# Editing an antibody Fv against a Chloroflexota antitoxin

The target, a type II prevent-host-death family antitoxin from a Chloroflexota bacterium, has the sequence: MEHVIPSGALRRQPGICLARAAQGETFVVLRHGRPIAILRPPRDEDVTERRSATLLWRNLRELLSEGQRKALLITWYGMGTAVLEPLPSNWEEGDEL

The starting antibody Fv is: VH: EVKLVESGPELKKPGETVKISCKASGFTSTFILMNWVKQAPGKGLKWMGWINTDTGEPTYADDFKGRFAFSLETSASTAYLQINNLKNEDTATYFCARANYYVRFLDYWGQGTTLTVSS VL: DIVMTQAPATLSVTPGDRVSLSCRASQSVSYDLYWYQQKSHESPRLLLKYLNTPASGIPSRFSGSGSGSDFTLTINSVEPEDVGMYYCQNTYTSSHTFGGGTKLEIK

In silico complex, binder last:
Amino acid sequence: MEHVIPSGALRRQPGICLARAAQGETFVVLRHGRPIAILRPPRDEDVTERRSATLLWRNLRELLSEGQRKALLITWYGMGTAVLEPLPSNWEEGDEL
Amino acid sequence: EVKLVESGPELKKPGETVKISCKASGFTSTFILMNWVKQAPGKGLKWMGWINTDTGEPTYADDFKGRFAFSLETSASTAYLQINNLKNEDTATYFCARANYYVRFLDYWGQGTTLTVSS
Amino acid sequence: DIVMTQAPATLSVTPGDRVSLSCRASQSVSYDLYWYQQKSHESPRLLLKYLNTPASGIPSRFSGSGSGSDFTLTINSVEPEDVGMYYCQNTYTSSHTFGGGTKLEIK
Repeated sequence: MEHVIPSGALRRQPGICLARAAQGETFVVLRHGRPIAILRPPRDEDVTERRSATLLWRNLRELLSEGQRKALLITWYGMGTAVLEPLPSNWEEGDEL
Repeated sequence: EVKLVESGPELKKPGETVKISCKASGFTSTFILMNWVKQAPGKGLKWMGWINTDTGEPTYADDFKGRFAFSLETSASTAYLQINNLKNEDTATYFCARANYYVRFLDYWGQGTTLTVSS
Repeated sequence: DIVMTQAPATLSVTPGDRVSLSCRASQSVSYDLYWYQQKSHESPRLLLKYLNTPASGIPSRFSGSGSGSDFTLTINSVEPEDVGMYYCQNTYTSSHTFGGGTKLEIK
């Protein structure tokens, strides 16, 4: 199930958002009303740099900035729990211009 | 420039079949859902469902499971709405409308196809 | 399915008026709420996305507010060209329901 979430809401409840992503939900993260990144469930084929889930609480701005440029596997207790990744390269949205 | 051009008006009798087309241009089909929306005369908008333009997999709203079929002709950049066993209540304008797979608002709309079903 | 209820059904105003159109959802739809305008004999067009973000080319007199299940479209100073129907829509569940619409007309 796909949802949008402002980055401020992600900051307030990162654990809930992470758990929902782990359970199959995909979030489009918004900043100032614009999509910037996707937080989604991990897939077996995901081969990407690992980041601790504690960064969601400790350093969310930097984590989101990095996730806009490359896919990051978010790990919780050593387990891949979600992926934070850039928007697809051919993202089309009617008011992107 | 994104464009969705629908086929012309249809006049049908109950029990017949109609196939409405929506020709797309100005965008790639990746991560796109082509939605169909019904508007009966003098009534509001009713979401019918979509077809995933990457996979060809349709999704129907509960009220539109059965007589309604969405399909694609990718070589012609065209989506189709087929309505079988037409009923008087199918009289409406049918819009195709585009959404991104992830953010599901309808950013571009066809001009609408008016269907009249009368005996 | 989430029921979207819009009020009032018809709103008659004078140009320059500030008006508010209500949209209520039967359950929370989070930020998956959109507004559309449909002028007579035209296709709908997107006005606001994500509750309150104007779509490209939408005049600044249109704004959105609300949260969860209770939302408002505000037109700060109505123009004659704003006559038409206004619909809210949620995409929170797999059923992407529209509200019944509000007709805006000039006295």

Binder residues are marked HC (heavy chain) or LC (light chain), unmarked residues belong to the target, and numbering is sequential along each chain. The site combines the target's N-terminal strand (E2 to P6), a hydrophobic patch (V28, L30, I38) and an acidic C-terminal loop containing W91. All structures and binding effects are computed, so however plausible, they remain predictions.

## 1. LC S30→V/D32→F

In CDR-L1, LC S30 grazes V4, while LC D32 rests against H3 and hydrogen-bonds to it and the V4 backbone. If both edits are introduced, binding is predicted to weaken sharply. No reliable complex emerges. Phenylalanine cannot make the aspartate's bonds, although either edit could be responsible.

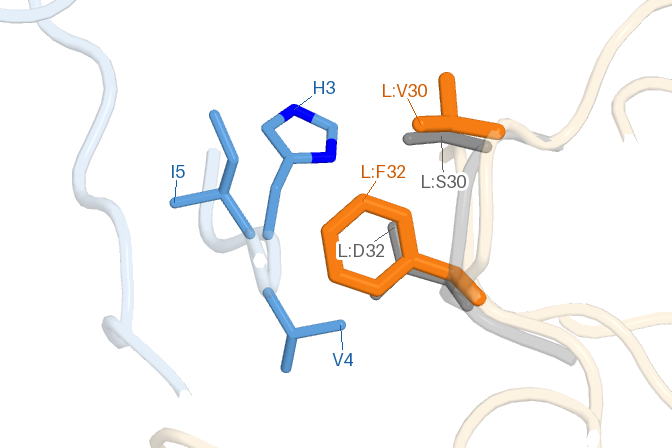
LC S30→V/D32→F overlaid on the earlier pose near H3, V4 and I5, with old side chains gray, new ones orange and target residues blue. Dashes in these pictures mark polar contacts in a single prediction; a bond that most other predictions lack is treated as absent in the text.

## 2. LC D32→I

This edit alone replaces the aspartate that bonds to H3 and V4. The mutant falls far short of the starting design in predicted binding. Its placement is uncertain, suggesting that a hydrophobic side chain suits this polar strand edge poorly.

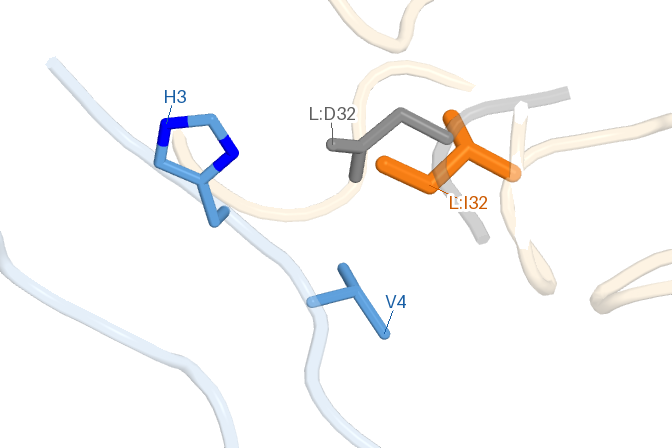
LC D32→I beside H3 and V4.

## 3. HC F27→R/LC Y31→T

HC F27 in CDR-H1 only brushes E92, and LC Y31 lies against P6. Modeling suggests that the binder loses much of its affinity. No dependable pose is found. Threonine may be too short to cover P6, or arginine may disturb CDR-H1.

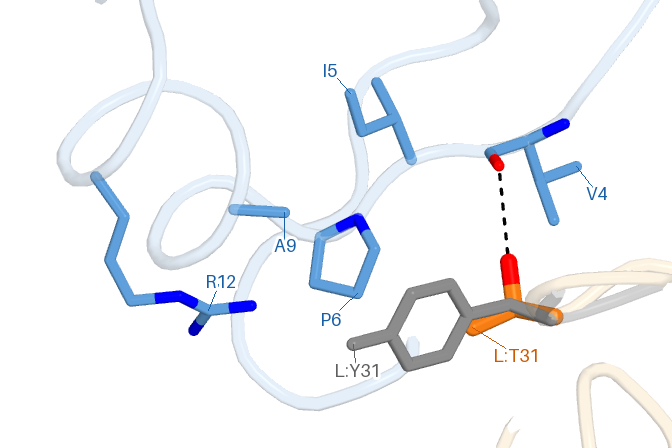
LC Y31→T near V4, P6, A9 and R12.

## 4. LC D32→E/S95→P

LC D32 bonds to H3 and V4, whereas LC S95 in CDR-L3 has no lasting target contact. Predicted binding is essentially unchanged. Glutamate keeps the H3 contacts but loses the V4 bond, and proline stays off the interface. Retaining an acidic group apparently matters more than preserving both bonds.

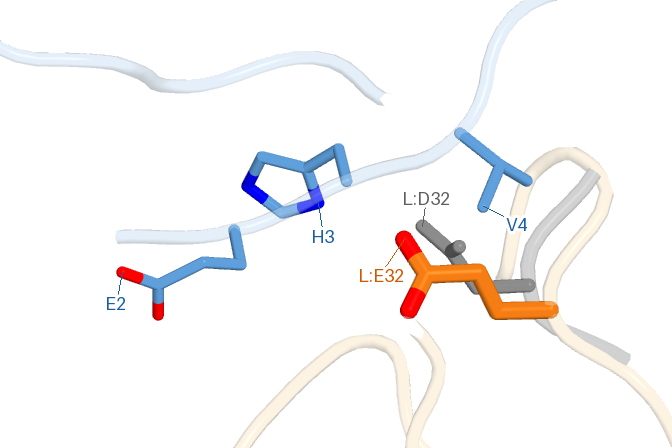
LC D32→E beside E2, H3 and V4.

## 5. HC R104→K

In CDR-H3, HC R104 lies against E2 and forms a salt bridge with it. Following this edit, the Fv is expected to bind more strongly, and the mutant becomes the best design so far. Lysine keeps the bridge with less packing, LC Y92 gains a backbone hydrogen bond to H3, and LC D32 loses its bond to H3. The slimmer cation may let the strand settle more favorably.

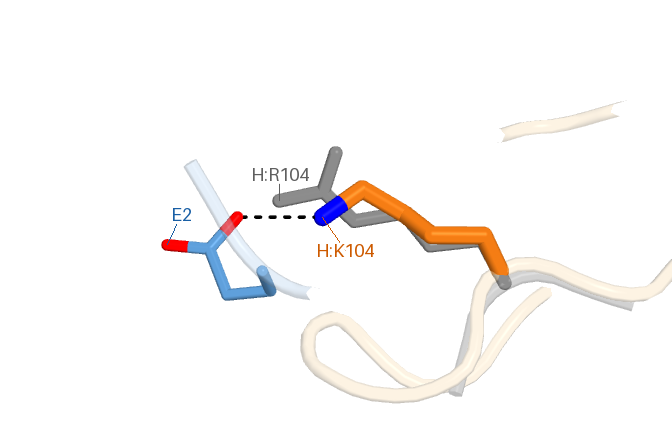
HC R104→K beside E2.

## 6. HC G26→P/K104→Y

HC G26 in CDR-H1 makes no persistent target contact, and HC K104 pairs with E2. Against the best design so far, this mutant likely loses heavily on binding. The complex cannot be placed reliably. Tyrosine removes the charge facing E2, but proline could also strain its loop.

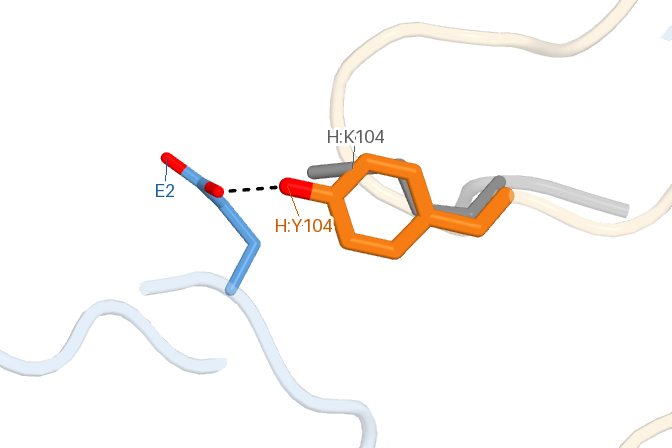
HC K104→Y beside E2.

## 7. HC F31→Y

HC F31 rests on P88 and N90. With tyrosine here, binding is predicted to stay about the same. The ring keeps both contacts, and its hydroxyl finds no evident partner.

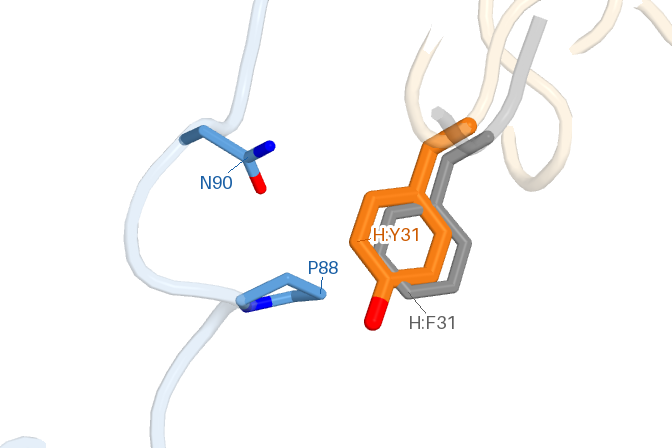
HC F31→Y beside P88 and N90.

## 8. HC Y102→M/D107→N

In CDR-H3, HC Y102 covers T26, V28, I38, P88 and W91, while HC D107 touches G94 and bonds to its backbone. The mutant outbinds the best design so far in the model, and both edits are kept.

Methionine retains V28, I38 and W91, exchanging T26 and P88 for E2. Asparagine holds G94 and adds a hydrogen bond to D95. HC F105 and LC K49 gain packing on the acidic loop, while HC Y101 releases E2. Flexible hydrophobic packing and reduced charge repulsion are both plausible causes, and their contributions cannot be separated.

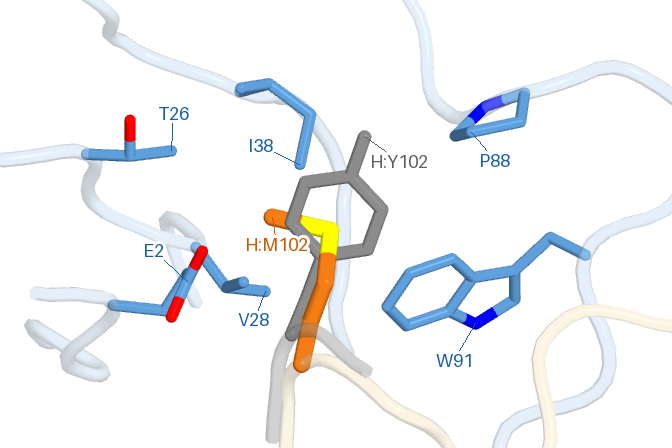
HC Y102→M among E2, T26, V28, I38, P88 and W91.

## 9. LC Y50→R/S56→K

In CDR-L2, LC Y50 contacts V4, L30, G33 and P35 and hydrogen-bonds to E93. LC S56 bonds to D95 and touches L97. Modeling suggests a large loss of affinity. No convincing pose remains despite the added positive charge near acidic residues. Losing the ring's broad hydrophobic contact is a likely cause, though lysine may contribute.

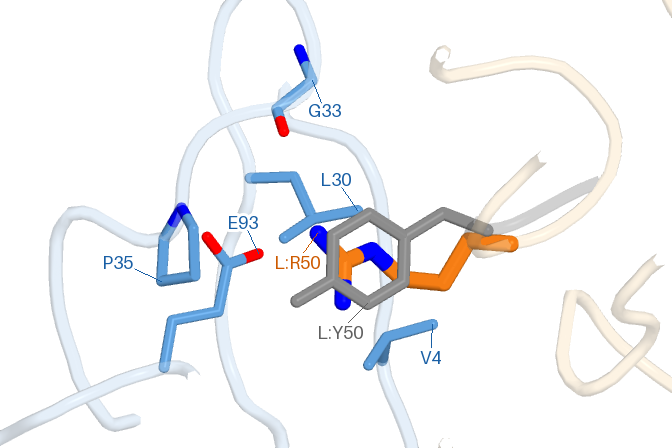
LC Y50→R overlaid on the earlier pose near V4, L30, G33, P35 and E93.

## 10. HC S29→N/F31→T

HC S29 touches and hydrogen-bonds to E92, and HC F31 now rests on N90. In predicted binding, the mutant is unchanged. Asparagine stays against E92 but bonds to the N90 backbone, while threonine loses contact. The ring seems dispensable, unless the new bond compensates for it.

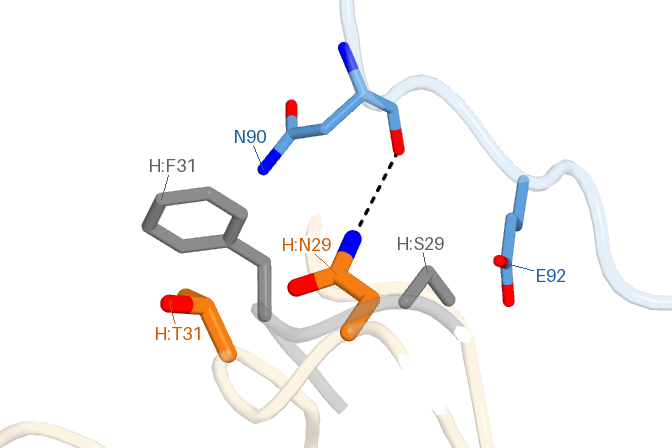
HC S29→N/F31→T near N90 and E92.

## 11. LC S56→A

LC S56 hydrogen-bonds to D95 and lies against D95 and L97. Following the edit, the Fv is expected to bind about as strongly as before. Alanine preserves the packing and the bond from its own backbone, so the hydroxyl appears to add little.

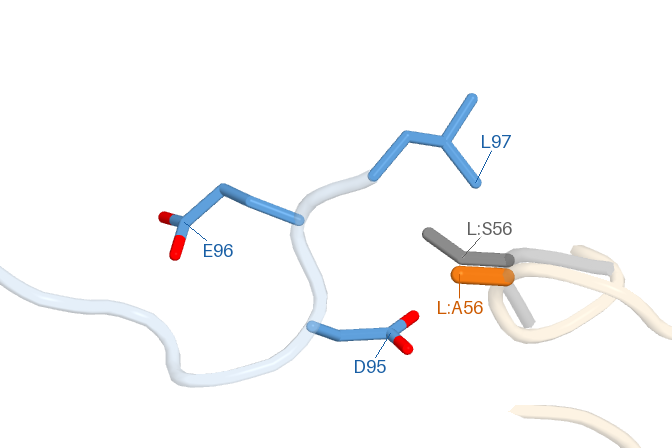
LC S56→A beside D95, E96 and L97.

## 12. HC D54→G

HC D54 in CDR-H2 has no stable target contact. The mutant likely ties with the best design so far on binding. Glycine makes no contact either, consistent with a position outside the interface.

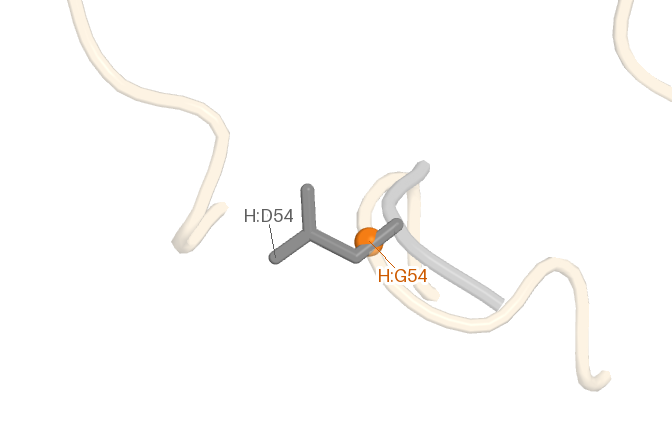
HC D54→G, with no target residue close enough to draw.

## 13. LC Y31→M/T53→L

LC Y31 now packs against P6 and A9 and hydrogen-bonds to R12, while LC T53 touches G33. If these edits are introduced, binding is predicted to weaken greatly. No credible complex is obtained. As in mutant 3, the tyrosine's ring and hydroxyl are lost, but leucine might also crowd G33.

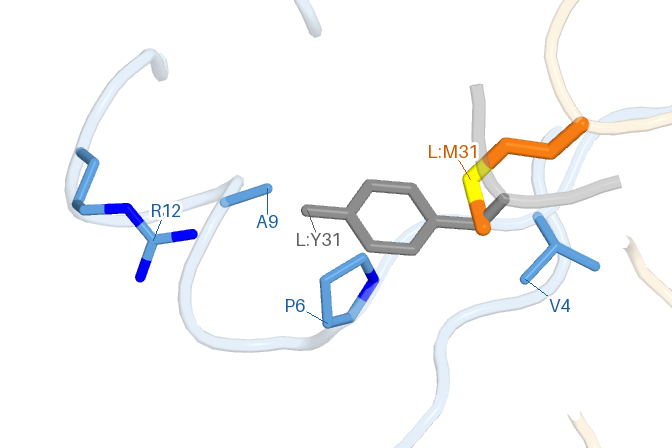
LC Y31→M near V4, P6, A9 and R12.

## 14. HC Y101→R/LC S30→E

HC Y101 and LC S30 make only glancing contacts, with P88 and V4 respectively. The mutant is predicted to outbind the best design so far, and both edits are carried forward.

Glutamate forms a salt bridge with helical R20, which loses its hydrogen bond to LC Y92. Arginine finds no steady partner. HC F31 gains contact with W91, and HC F105 leaves G94. The new bridge is the most apparent explanation, although neither edit is tested alone.

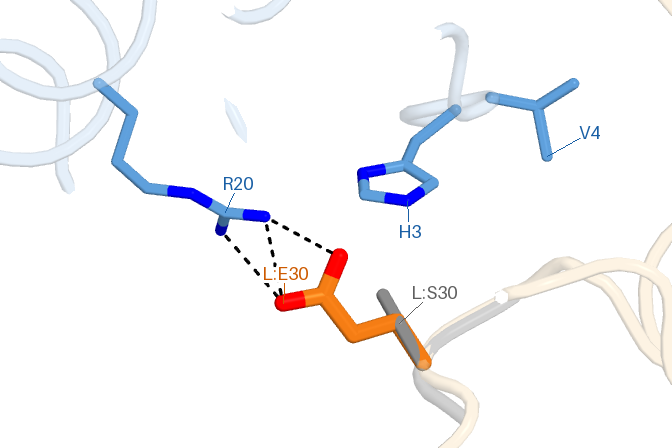
LC S30→E near H3, V4 and R20.

## 15. HC S29→N/F105→R

HC S29 now bonds to the N90 backbone and touches E92, while HC F105 lies against E93 and D95. Modeling suggests that the binder loses affinity.

Arginine forms salt bridges with D95 and E96, LC K49 also reaches E96, and HC V103 meets V4. However, asparagine loses contact, HC T28 and HC N100 lose their hydrogen bonds to E92, and HC N100 leaves E93. The new charge pairs may draw the loop away from more valuable contacts, though the asparagine could share responsibility.

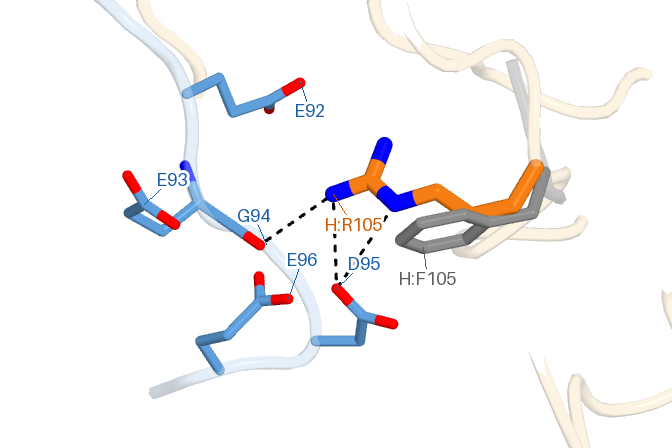
HC F105→R beside the loop from E92 to E96.

## 16. HC V103→F

HC V103 sits against V28 and W91. Predicted binding is severely impaired. Phenylalanine keeps both contacts and reaches P35, and LC D32 regains its H3 bond. Yet HC R98 loses its salt bridge with E92, HC N100 leaves E93, and HC F105 leaves D95. The larger ring probably displaces the acidic loop.

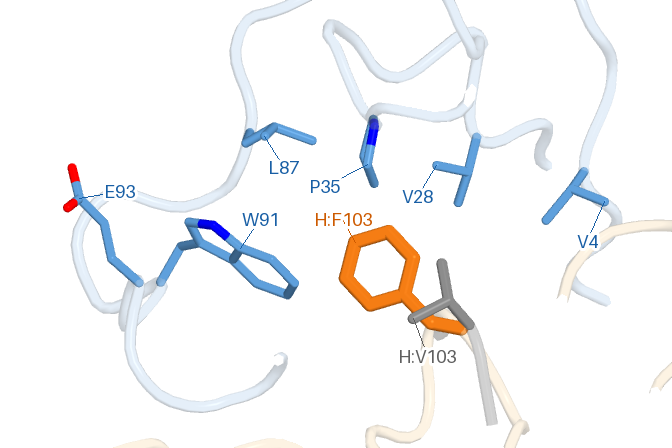
HC V103→F among V4, V28, P35, L87, W91 and E93.

## What the predictions favor

The best design overall is mutant 14, which carries HC Y101→R/Y102→M/R104→K/D107→N and LC S30→E and is predicted to bind far better than the start.

Its sequence is: VH: EVKLVESGPELKKPGETVKISCKASGFTSTFILMNWVKQAPGKGLKWMGWINTDTGEPTYADDFKGRFAFSLETSASTAYLQINNLKNEDTATYFCARANRMVKFLNYWGQGTTLTVSS VL: DIVMTQAPATLSVTPGDRVSLSCRASQSVEYDLYWYQQKSHESPRLLLKYLNTPASGIPSRFSGSGSGSDFTLTINSVEPEDVGMYYCQNTYTSSHTFGGGTKLEIK

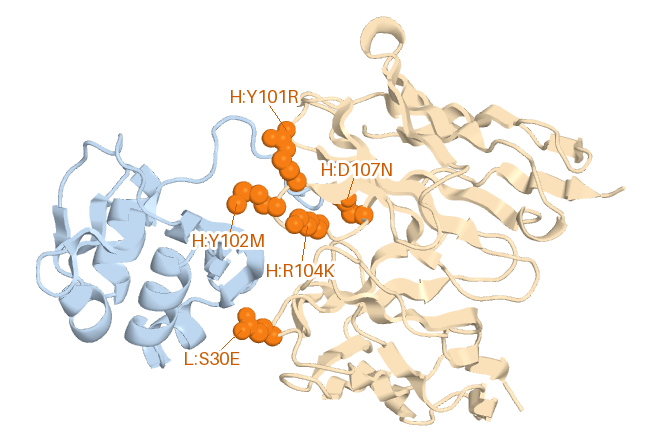
The final complex, with the target pale blue, the binder pale orange and side chains differing from the start as orange spheres.

At the hydrophobic center, the predictions favor flexible HC M102 against V28, I38 and W91, beside compact HC V103. Along the N-terminal strand, they favor lysine at HC 104 for E2 and an acid at LC 32 for H3, with LC E30 reaching R20. The tyrosines at LC 31 and LC 50 appear worth keeping, although neither is replaced alone.

The acidic loop is held by HC T28, HC R98 and HC N100 at E92, HC N107 and HC Y108 at G94, and HC F105 and LC K49 at E93 and D95. HC 31, HC 54 and LC 56 tolerate smaller side chains. The predictions argue against hydrophobic residues at LC 32, aromatic bulk at HC 103, and extra salt bridges that come at the expense of the hold on E92.